Target, flagellar FliJ protein from Hydrogenimonas: MPKNYRALTKLRKREFERAEQALAVVNYRLEELKRKREMLREDERSTALPAAGKGADVAGVLAQKRSIQRLLKAVEDQIESLKRLKEQRQAELKAANIAYEQAKSIESKVVEEILKRERRRTQNGLDEIASQQFWRLNTPKKDYG
Binder at the start, the first parent sequence: PRWVALARRAREIKRAHPELFALFAEAFNERYAKFRRKMRAAKSEAGKGAVELEFATFLEDLVDVMEDAIEEDEAERTGVRPGRRR

Folding the sequences together gives this model.
């Protein structure tokens, strides 16, 4: 039945939509981390050596800069990991789109075949009715017996 | 686990509506093989949980689509006068 092939297309469409959502989540996380990276870069640029710096003051500023640099490294590692996940999600989306398009093509072919059969059945029925009317009008009455 | 409950429901639908389920058998077999492969490869409990969630999500979609098809078929039968069909 054509409704059953529509059901398969519906499943493939849901899989495609979920792949889109999964990619969107990764993109959102990636943009969030990029903003955090920019904030940390600004924090690092704003950490200045004292103009009249002494050894203790310089050591404190350098320790602060090193702490920010370690956070930047962690964020950069997270960004790189998400870029790899993004590539995986993109491949999955492409595959899901192909599967969805294939299901739509198969469904379309099945519907076309059913419509051909329905046209033939309707024509055969109309031809049969016409033959029965002709037969009745032209057939002599039988003996009652 | 949620995927186990969903798999039981899919099996009930397969038993009750084998012709409908047959249309999804290839899709199910592909995703089940992928699920098994990913479970064997997963090294952490978080990784295994993510794989189980992925399969449960597929099964939920599968069950939903099959149940919608069953409901639509029942509505058509009760709301449509039978025609001359061979």
């Amino acid at each position: 039945m054509p409704k059953n092939y529509r059901a398969l297309t519906k499943l493939r469409k849901r899989e495609f939509e979920r792949a889109e959502q999964a990619l969107a989540v990764v993109n959102y996380r990636l943009e969030e981390l990029k903003r955090k990276r920019e904030m940390l870069r600004e924090d690092e640029r704003s950490t200045a050596l004292p103009a009249a710096g002494k050894g203790a003051d310089v050591a404190g500023v350098l320790a602060q800069k090193r702490s920010i640099q370690r956070l930047l490294k962690a964020v950069e590692d997270q960004i790189e990991s998400l870029k790899r996940l993004k590539e995986q999600r993109q491949a999955e989306l492409k595959a899901a789109n192909i599967a969805y398009e294939q299901a739509k093509s198969i469904e379309s072919k099945v519907v076309e075949e059913i419509l051909k059969r329905e046209r033939r059945r309707t024509q055969n029925g109309l031809d049969e009715i016409a033959s029965q009317q002709f037969w009745r009008l032209n057939t002599p009455k039988k003996d009652y017996g | 686990p949620r995927w186990v409950a969903l798999a039981r429901r899919a099996r009930e639908i397969k038993r009750a509506h084998p012709e409908l389920f047959a249309l999804f058998a290839e899709a199910f077999n592909e995703r089940y093989a992928k699920f098994r492969r990913k479970m064997r490869a997963a090294k952490s409990e978080a990784g295994k949980g993510a794989v189980e969630l992925e399969f449960a999500t597929f099964l939920e979609d599968l069950v939903d689509v099959m149940e919608d098809a069953i409901e639509e078929d029942e509505a058509e039968r009760t709301g449509v006068r039978p025609g001359r069909r061979r």

Every structure and every binding outcome below is computed from models, not measured, so each is to be read as a prediction.

## Asp61 to Asn

Asp61 lies on the binder's third helix. How does the variant fare when it becomes Asn, nearly the same size but uncharged?

Prediction: The variant is predicted to bind far more weakly, so the parent sequence stands. In the parent, Asp61 packs against the target's Arg14 and forms a salt bridge with the target's Arg18. With Asn61, the model finds no placement it can trust. A likely reason is the lost negative charge, since a neutral side chain cannot form a salt bridge with arginine.

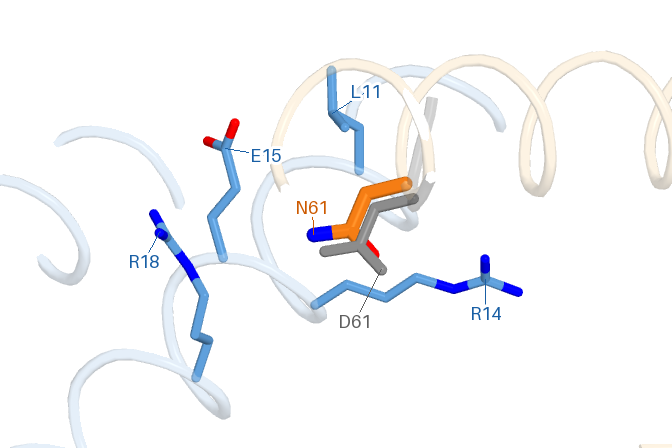
Close-up of Asp61 to Asn, with the old side chain in gray, the new one in orange and the target's Leu11, Arg14, Glu15 and Arg18 in blue. In every panel, a dashed line is a polar contact in that particular model; some don't hold up in repeat predictions, and the text doesn't count them.

## Phe24 to Ile with Asp73 to Glu

One change swaps an aromatic side chain on helix 2 for a smaller aliphatic one; the other lengthens an acid on helix 3. What do they do together?

Prediction: Together they outperform the parent in silico, and both are carried forward. Ile24 packs on the target's Ala7, Leu8 and Leu11, just as Phe24 does. Asp73 has a salt bridge with the target's Lys3, whereas Glu73 only grazes that lysine. The listed contacts therefore do not explain the gain, and the pair leaves open which change brings it.

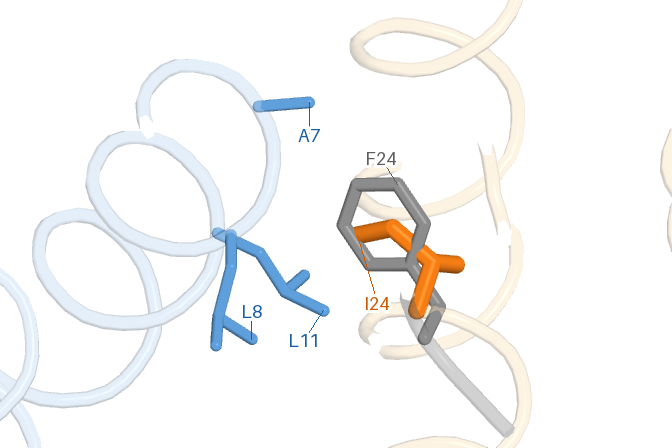
Close-up of Phe24 to Ile, with the target's Ala7, Leu8 and Leu11.

## Lys38 to Asn with Phe58 to Tyr

The parent sequence now carries Ile24 and Glu73. What follows if Lys38 on helix 2 loses its charge and Phe58 on helix 3 gains a hydroxyl group?

Prediction: This variant scores far below the parent, which is kept. Lys38 makes only slight contact with the target's Glu92, and Asn38 has no lasting contact. Tyr58 still packs on the target's Leu11 and Glu15, as Phe58 does, yet the whole binder shifts and its Leu23 loses its packing on the target's Tyr5. The added polar group at 58 may be unwelcome beside Leu11, but the two changes are not separated.

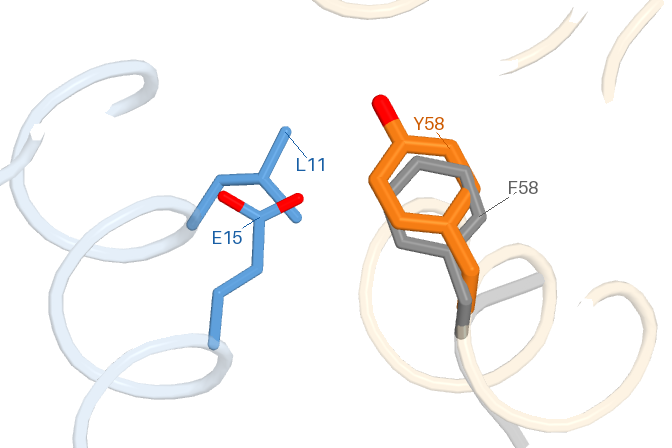
Close-up of Phe58 to Tyr, with the target's Leu11 and Glu15.

## Leu20 to Tyr with Arg31 to Asn

Both positions are on helix 2. Can the binder take a larger aromatic side chain at 20 and a neutral one at 31?

Prediction: It is predicted to bind far more weakly, and neither change is kept. In the parent, Leu20 packs on the target's Lys3 and Asn4, while Arg31 forms a salt bridge with the target's Glu15. The variant has no dependable modelled placement, so its new contacts cannot be read. Tyrosine's extra bulk may be hard to fit at 20, though the pair cannot show which change does the harm.

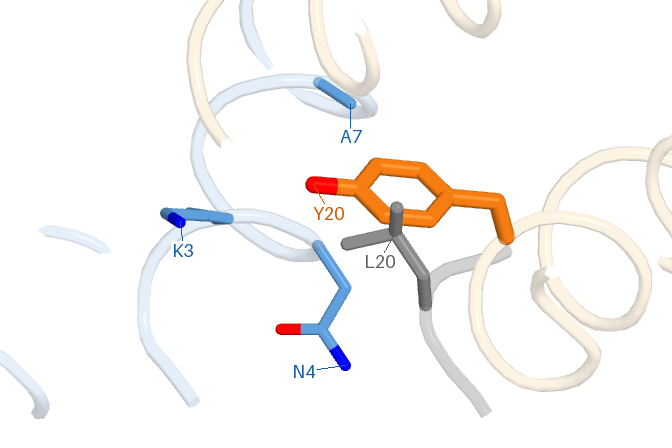
Close-up of Leu20 to Tyr, the variant laid onto the earlier design's pose, with the target's Lys3, Asn4 and Ala7.

## Leu23 to Val

Leu23 is another helix 2 residue. What happens when this one side chain is trimmed to valine?

Prediction: The variant scores above the parent, and Val23 joins the parent sequence. Leucine and valine alike pack on the target's Asn4, Tyr5 and Leu8, so the contacts alone do not account for the improvement. Perhaps the smaller side chain fits more comfortably. Since nothing else changes, the predicted gain belongs to this substitution.

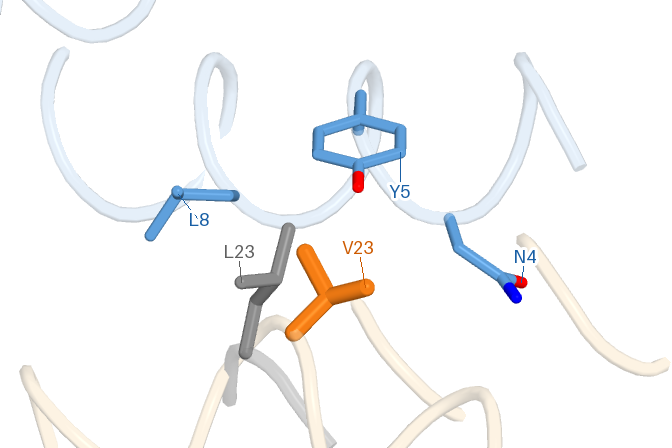
Close-up of Leu23 to Val, with the target's Asn4, Tyr5 and Leu8.

## Leu20 to Ile

Isoleucine has the same number of carbons as leucine but branches closer to the backbone. Does that matter at position 20?

Prediction: It does, and the variant underperforms the parent in silico. Leu20 packs on the target's Asn4, but Ile20 makes only glancing contact with it. The backbone of the binder's Glu19 gains a hydrogen bond to Asn4, without rescuing the result. The different branching probably reaches Asn4 less well. Leu20 remains.

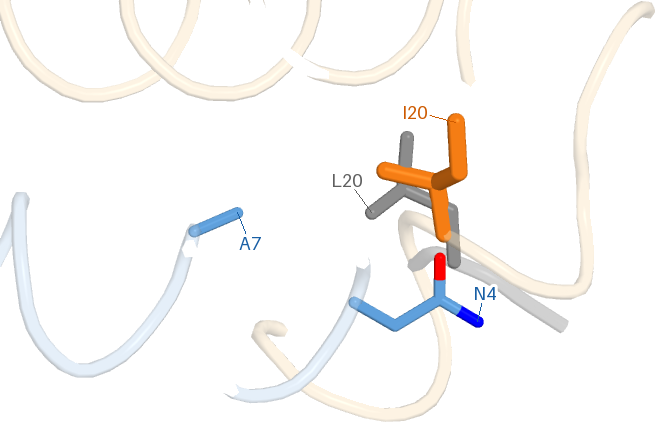
Close-up of Leu20 to Ile, with the target's Asn4 and Ala7.

## Lys34 to Ser with Val65 to Arg

Here helix 2 gives up a positive charge at 34 while helix 3 gains one at 65. Does the exchange pay?

Prediction: No; predicted binding is far weaker, and the parent sequence is unchanged. Lys34 holds a salt bridge with the target's Glu92, and Val65 packs on the target's Ala7, Lys10, Leu11 and Arg14. The model gives no reliable placement for the variant. An arginine at 65 would bring positive charge towards Lys10 and Arg14, a plausible source of repulsion, but the loss of Lys34 may contribute too.

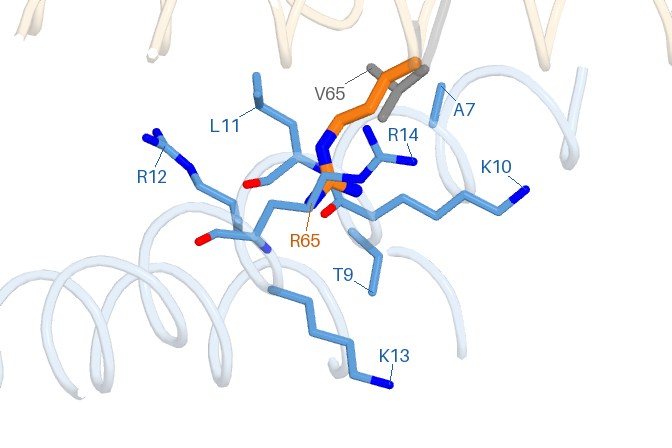
Close-up of Val65 to Arg, the variant laid onto the earlier design's pose, with the target's Ala7, Thr9, Lys10, Leu11, Arg12, Lys13 and Arg14.

## Glu19 to Asp with Glu30 to Arg

On helix 2, one acid is shortened and another is replaced by a base. How does the variant compare?

Prediction: It scores below the parent, so both glutamates stay. Position 19 hardly changes: Glu19 and Asp19 each touch the target's Asn4 only lightly. Glu30, by contrast, has a salt bridge with the target's Arg12, and Arg30 has no stable contact. Placing a positive charge near Arg12 is the likelier problem, although the changes are tested only together.

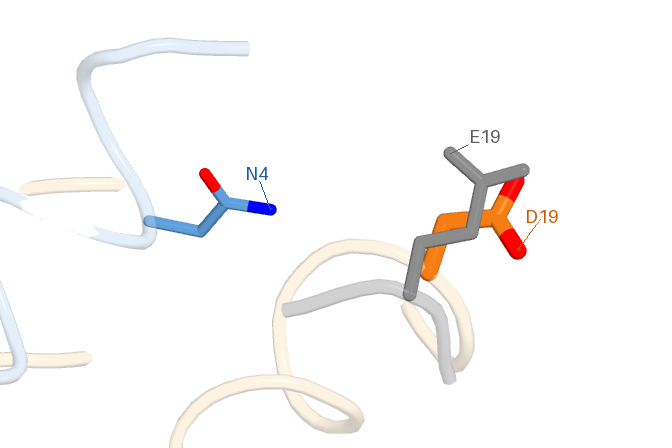
Close-up of Glu19 to Asp, with the target's Asn4.

## Phe58 to Ser

What if the large aromatic side chain of Phe58 is cut back to a small polar one, with no other change?

Prediction: The variant is predicted to bind more weakly, and Phe58 is retained. Phe58 packs on the target's Leu11 and Glu15; Ser58 keeps no steady hold on the target. The binder's Arg31 partly fills in by packing on Leu11 and Glu15, but it also comes near the like-charged Arg12 of the target. Serine is probably too small and too polar to replace the lost packing.

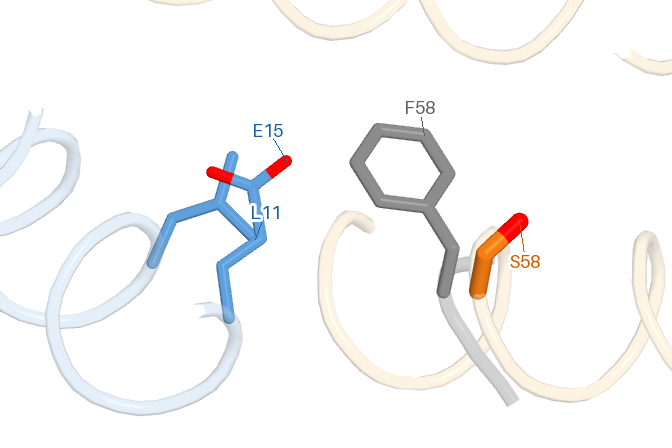
Close-up of Phe58 to Ser, with the target's Leu11 and Glu15.

## Lys38 to Phe

Lys38 sits on helix 2. Is an uncharged aromatic side chain any better there?

Prediction: The variant scores level with the parent, so the change is not adopted. Lys38 has no settled contact in this parent, and Phe38 merely brushes the target's Gln88. Elsewhere, the binder's Glu54 gains a salt bridge with the target's Arg89, and Glu73 gains one with Lys3 while Glu76 loses its own to that same lysine. These shifts may roughly offset one another.

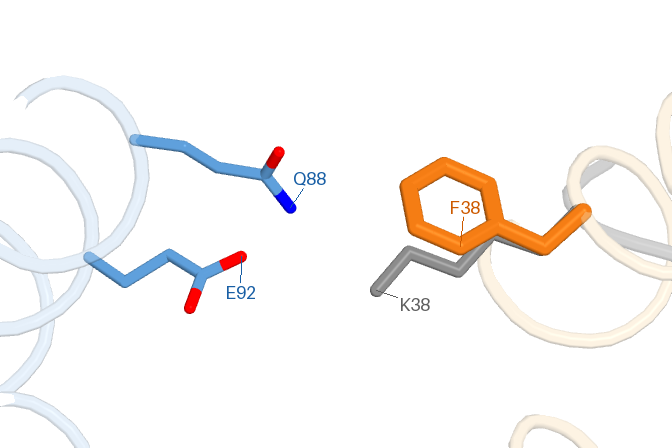
Close-up of Lys38 to Phe, with the target's Gln88 and Glu92.

## Phe21 to Trp with Lys34 to Arg

Both changes on helix 2 are conservative: one aromatic for a larger one, one base for another. Do they alter the outcome?

Prediction: They do, and the variant outperforms the parent in silico; Trp21 and Arg34 are carried forward. Neither Phe21 nor Trp21 has a steady target contact. Arg34 keeps the salt bridge that Lys34 makes with the target's Glu92 and also packs on it. Lys38 gains a salt bridge with Glu92, though it now lies near the like-charged Arg89, and the binder's Glu54 comes close to the like-charged Glu92. Ile24 loses its packing on Ala7. Arginine's larger charged group may help at 34, but Trp21 could share the credit.

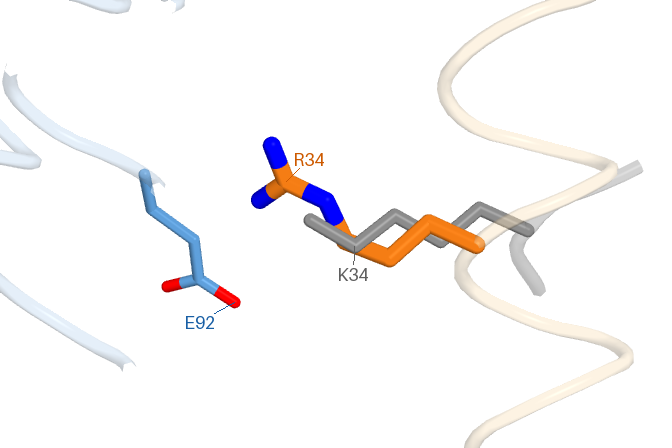
Close-up of Lys34 to Arg, with the target's Glu92.

## Val23 to Arg with Glu54 to Leu

The parent sequence now has Trp21, Val23, Ile24, Arg34 and Glu73. How does it respond to a charge at 23 on helix 2 and the removal of one at 54 on helix 3?

Prediction: Badly: the variant scores far below the parent, and both changes are dropped. Arg23 still packs on the target's Asn4 and Tyr5 but loses Leu8. Leu54 has no steady contact, which removes Glu54's closeness to the like-charged Glu92. Arg34 loses its packing and salt bridge with Glu92, and Lys38 moves away from Arg89. A charged side chain is probably a poor partner for Leu8, though the joint test leaves the blame unsettled.

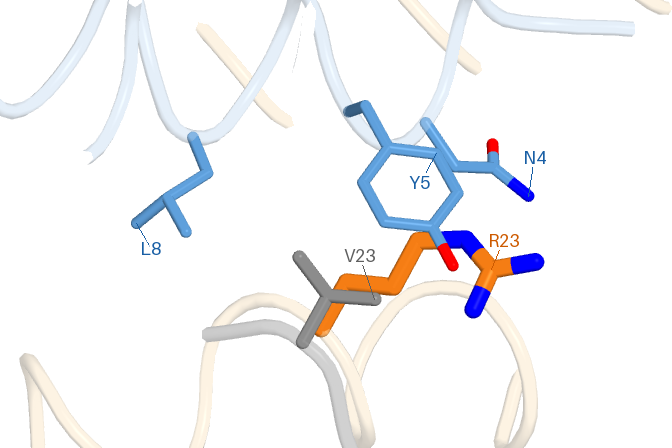
Close-up of Val23 to Arg, with the target's Asn4, Tyr5 and Leu8.

## Asp61 to Glu

Glutamate keeps the negative charge of Asp61 but is longer. Does the extra length make a difference?

Prediction: It appears to, as the variant is predicted to bind more weakly than the parent. Asp61 packs on the target's Arg14 and has salt bridges with Arg14 and Arg18. Glu61 keeps the packing and the bridge to Arg18 but loses the one to Arg14. Asp68 of the binder gains a salt bridge with Lys10, while Glu76 loses its own with Lys3. The added length may suit Arg14 less well. Asp61 stays.

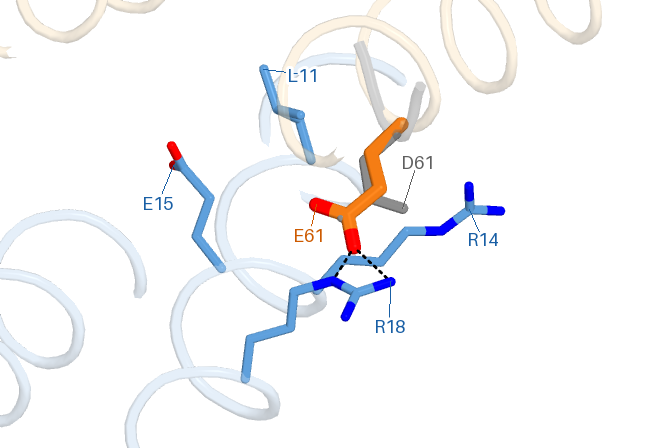
Close-up of Asp61 to Glu, with the target's Leu11, Arg14, Glu15 and Arg18.

## Leu20 to Asp with Val23 to Leu

Helix 2 receives an acid at 20 and regains the original leucine at 23. What is the result?

Prediction: The variant is predicted to bind far more weakly, and the parent is kept. Asp20 still packs on the target's Asn4 and adds a hydrogen bond to it from its backbone. Leu23 packs on Pro2, Asn4 and Tyr5 but gives up Leu8. Ile24 gains packing on Ala7, yet Arg34 loses its packing and salt bridge with Glu92, and Lys38 leaves Arg89. The acid may be a poor substitute for leucine at 20, but the changes are not isolated.

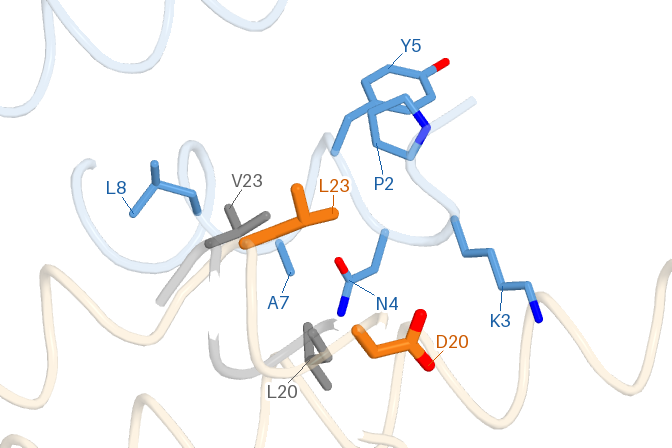
Close-up of Val23 to Leu and Leu20 to Asp, with the target's Pro2, Lys3, Asn4, Tyr5, Ala7 and Leu8.

## Lys38 to Tyr with Ala69 to Ile

An aromatic side chain with a hydroxyl replaces Lys38 on helix 2, and a larger aliphatic one replaces Ala69 on helix 3. Does the added bulk help?

Prediction: There is no clear difference from the parent, which remains in place. Lys38 has a salt bridge with the target's Glu92 and lies near Arg89; Tyr38 instead packs on Gln88 and makes a hydrogen bond to Glu92. Ala69 only lightly touches Lys3 and Ala7, while Ile69 packs on them. Ile24 also gains packing on Ala7 and Leu11, though Arg34 moves close to the like-charged Arg89. Why the extra packing brings no predicted gain is not evident from the contacts.

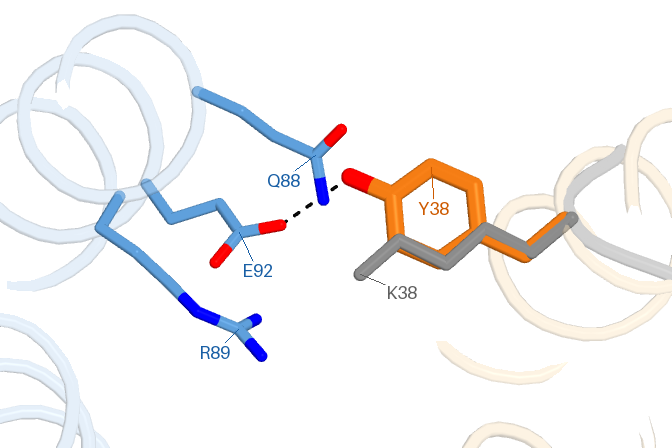
Close-up of Lys38 to Tyr, with the target's Gln88, Arg89 and Glu92.

## Val65 to Ile

Val65 on helix 3 grows by one carbon. Does the binder profit from it?

Prediction: The variant performs on a par with the parent, so Val65 stays. Val65 packs on the target's Lys10, Leu11 and Arg14; Ile65 packs on Ala7, Lys10 and Leu11. Ile24 gains packing on Leu11, but Asp64 loses its salt bridge with Arg14, and Glu72 loses its packing on Lys3 and its salt bridge with Arg6. Gained packing may be balanced by lost charge pairing.

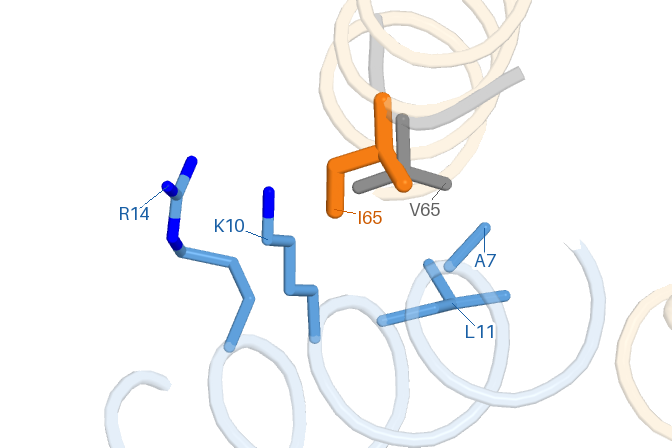
Close-up of Val65 to Ile, with the target's Ala7, Lys10, Leu11 and Arg14.

## Glu19 to Arg with Leu20 to Pro

Neighbouring residues on helix 2 change together, one reversing its charge and the other becoming proline. How does the variant compare with the parent?

Prediction: The variant underperforms by a large margin in silico, and neither change is kept. Glu19 lightly touches the target's Met1 and Asn4; Arg19 touches Lys3 and Asn4 just as lightly. Pro20 loses Leu20's packing on Asn4, leaving a hydrogen bond from its backbone. The binder shifts: Ile24 trades Leu8 for Ala7, Arg34 loses its packing on Glu92, and Lys38 leaves Arg89. Proline commonly disrupts helices, which may be the cause, though Arg19 is not ruled out.

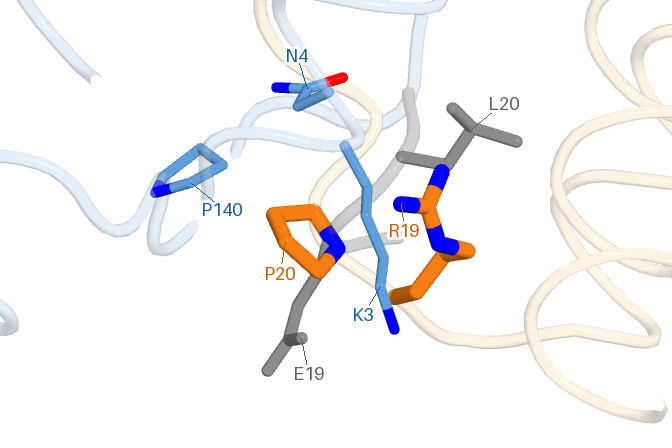
Close-up of Leu20 to Pro and Glu19 to Arg, the old binder laid onto the new pose, with the target's Lys3, Asn4 and Pro140.

## Arg31 to Met with Glu72 to Asp

Helix 2 loses a positive charge at 31, and helix 3 has an acid shortened at 72. How does predicted binding respond?

Prediction: It hardly moves, since the variant scores about the same as the parent. Arg31 has a salt bridge with the target's Glu15, which Met31 only skims. Glu72 packs on Lys3 and has salt bridges with Arg6 and Lys10; Asp72 keeps only the packing. The contacts suggest a loss that the prediction does not show. The parent sequence is retained.

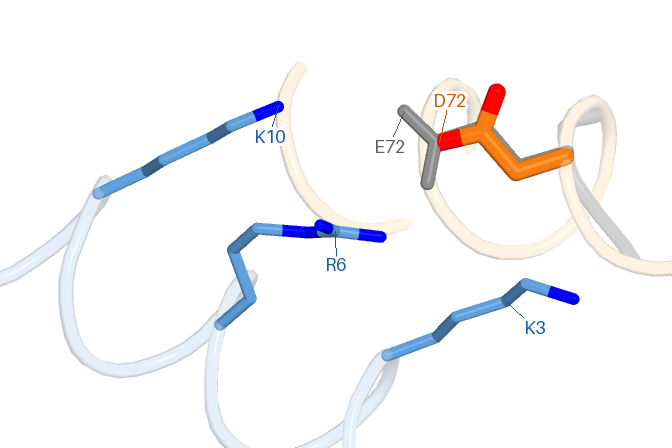
Close-up of Glu72 to Asp, with the target's Lys3, Arg6 and Lys10.

## What this target wants from a binder

The best design overall is the parent sequence carrying Trp21, Val23, Ile24, Arg34 and Glu73, predicted to bind far more tightly than the starting design: PRWVALARRAREIKRAHPELWAVIAEAFNERYARFRRKMRAAKSEAGKGAVELEFATFLEDLVDVMEDAIEEEEAERTGVRPGRRR

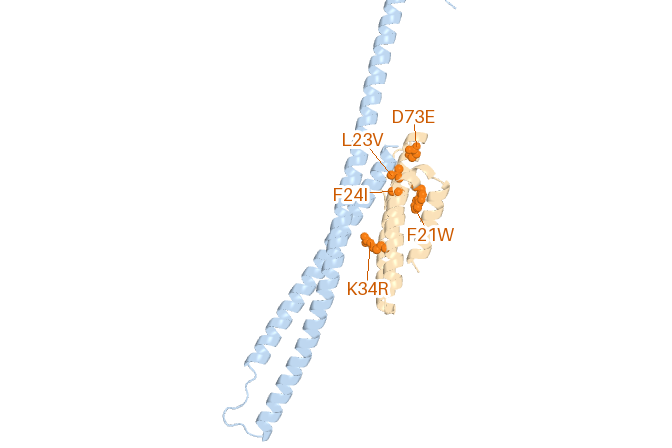
The whole final complex, with the target in pale blue, the binder in pale orange and the side chains that differ from the start as orange spheres.

The predictions favor a binder that pairs a compact greasy surface with well-placed charges. On helix 2, Leu20 is best left alone: isoleucine alone is worse, and tyrosine, aspartate and proline each appear in much weaker pairs. Valine is favored at 23 beside the target's Asn4, Tyr5 and Leu8. Isoleucine works at 24, though its gain arrives together with Glu73. On helix 3, position 58 favors phenylalanine against Leu11 and Glu15, and position 65 accepts valine or isoleucine.

Charge matters most clearly at 61, where aspartate faces the target's Arg14 and Arg18; the neutral variant is far worse and the longer acid is worse. An acid at 30 suits Arg12, and a base at 34 suits Glu92, with arginine part of a favorable pair. Position 38 tolerates lysine, phenylalanine or, alongside Ile69, tyrosine. The salt bridges of Arg31 and Glu72 look less essential, since losing them together costs little in the prediction.

What to avoid is positive charge facing the target's basic residues, polar or shortened side chains at 58, and proline within helix 2. Where changes were paired, these remain cautions rather than settled rules.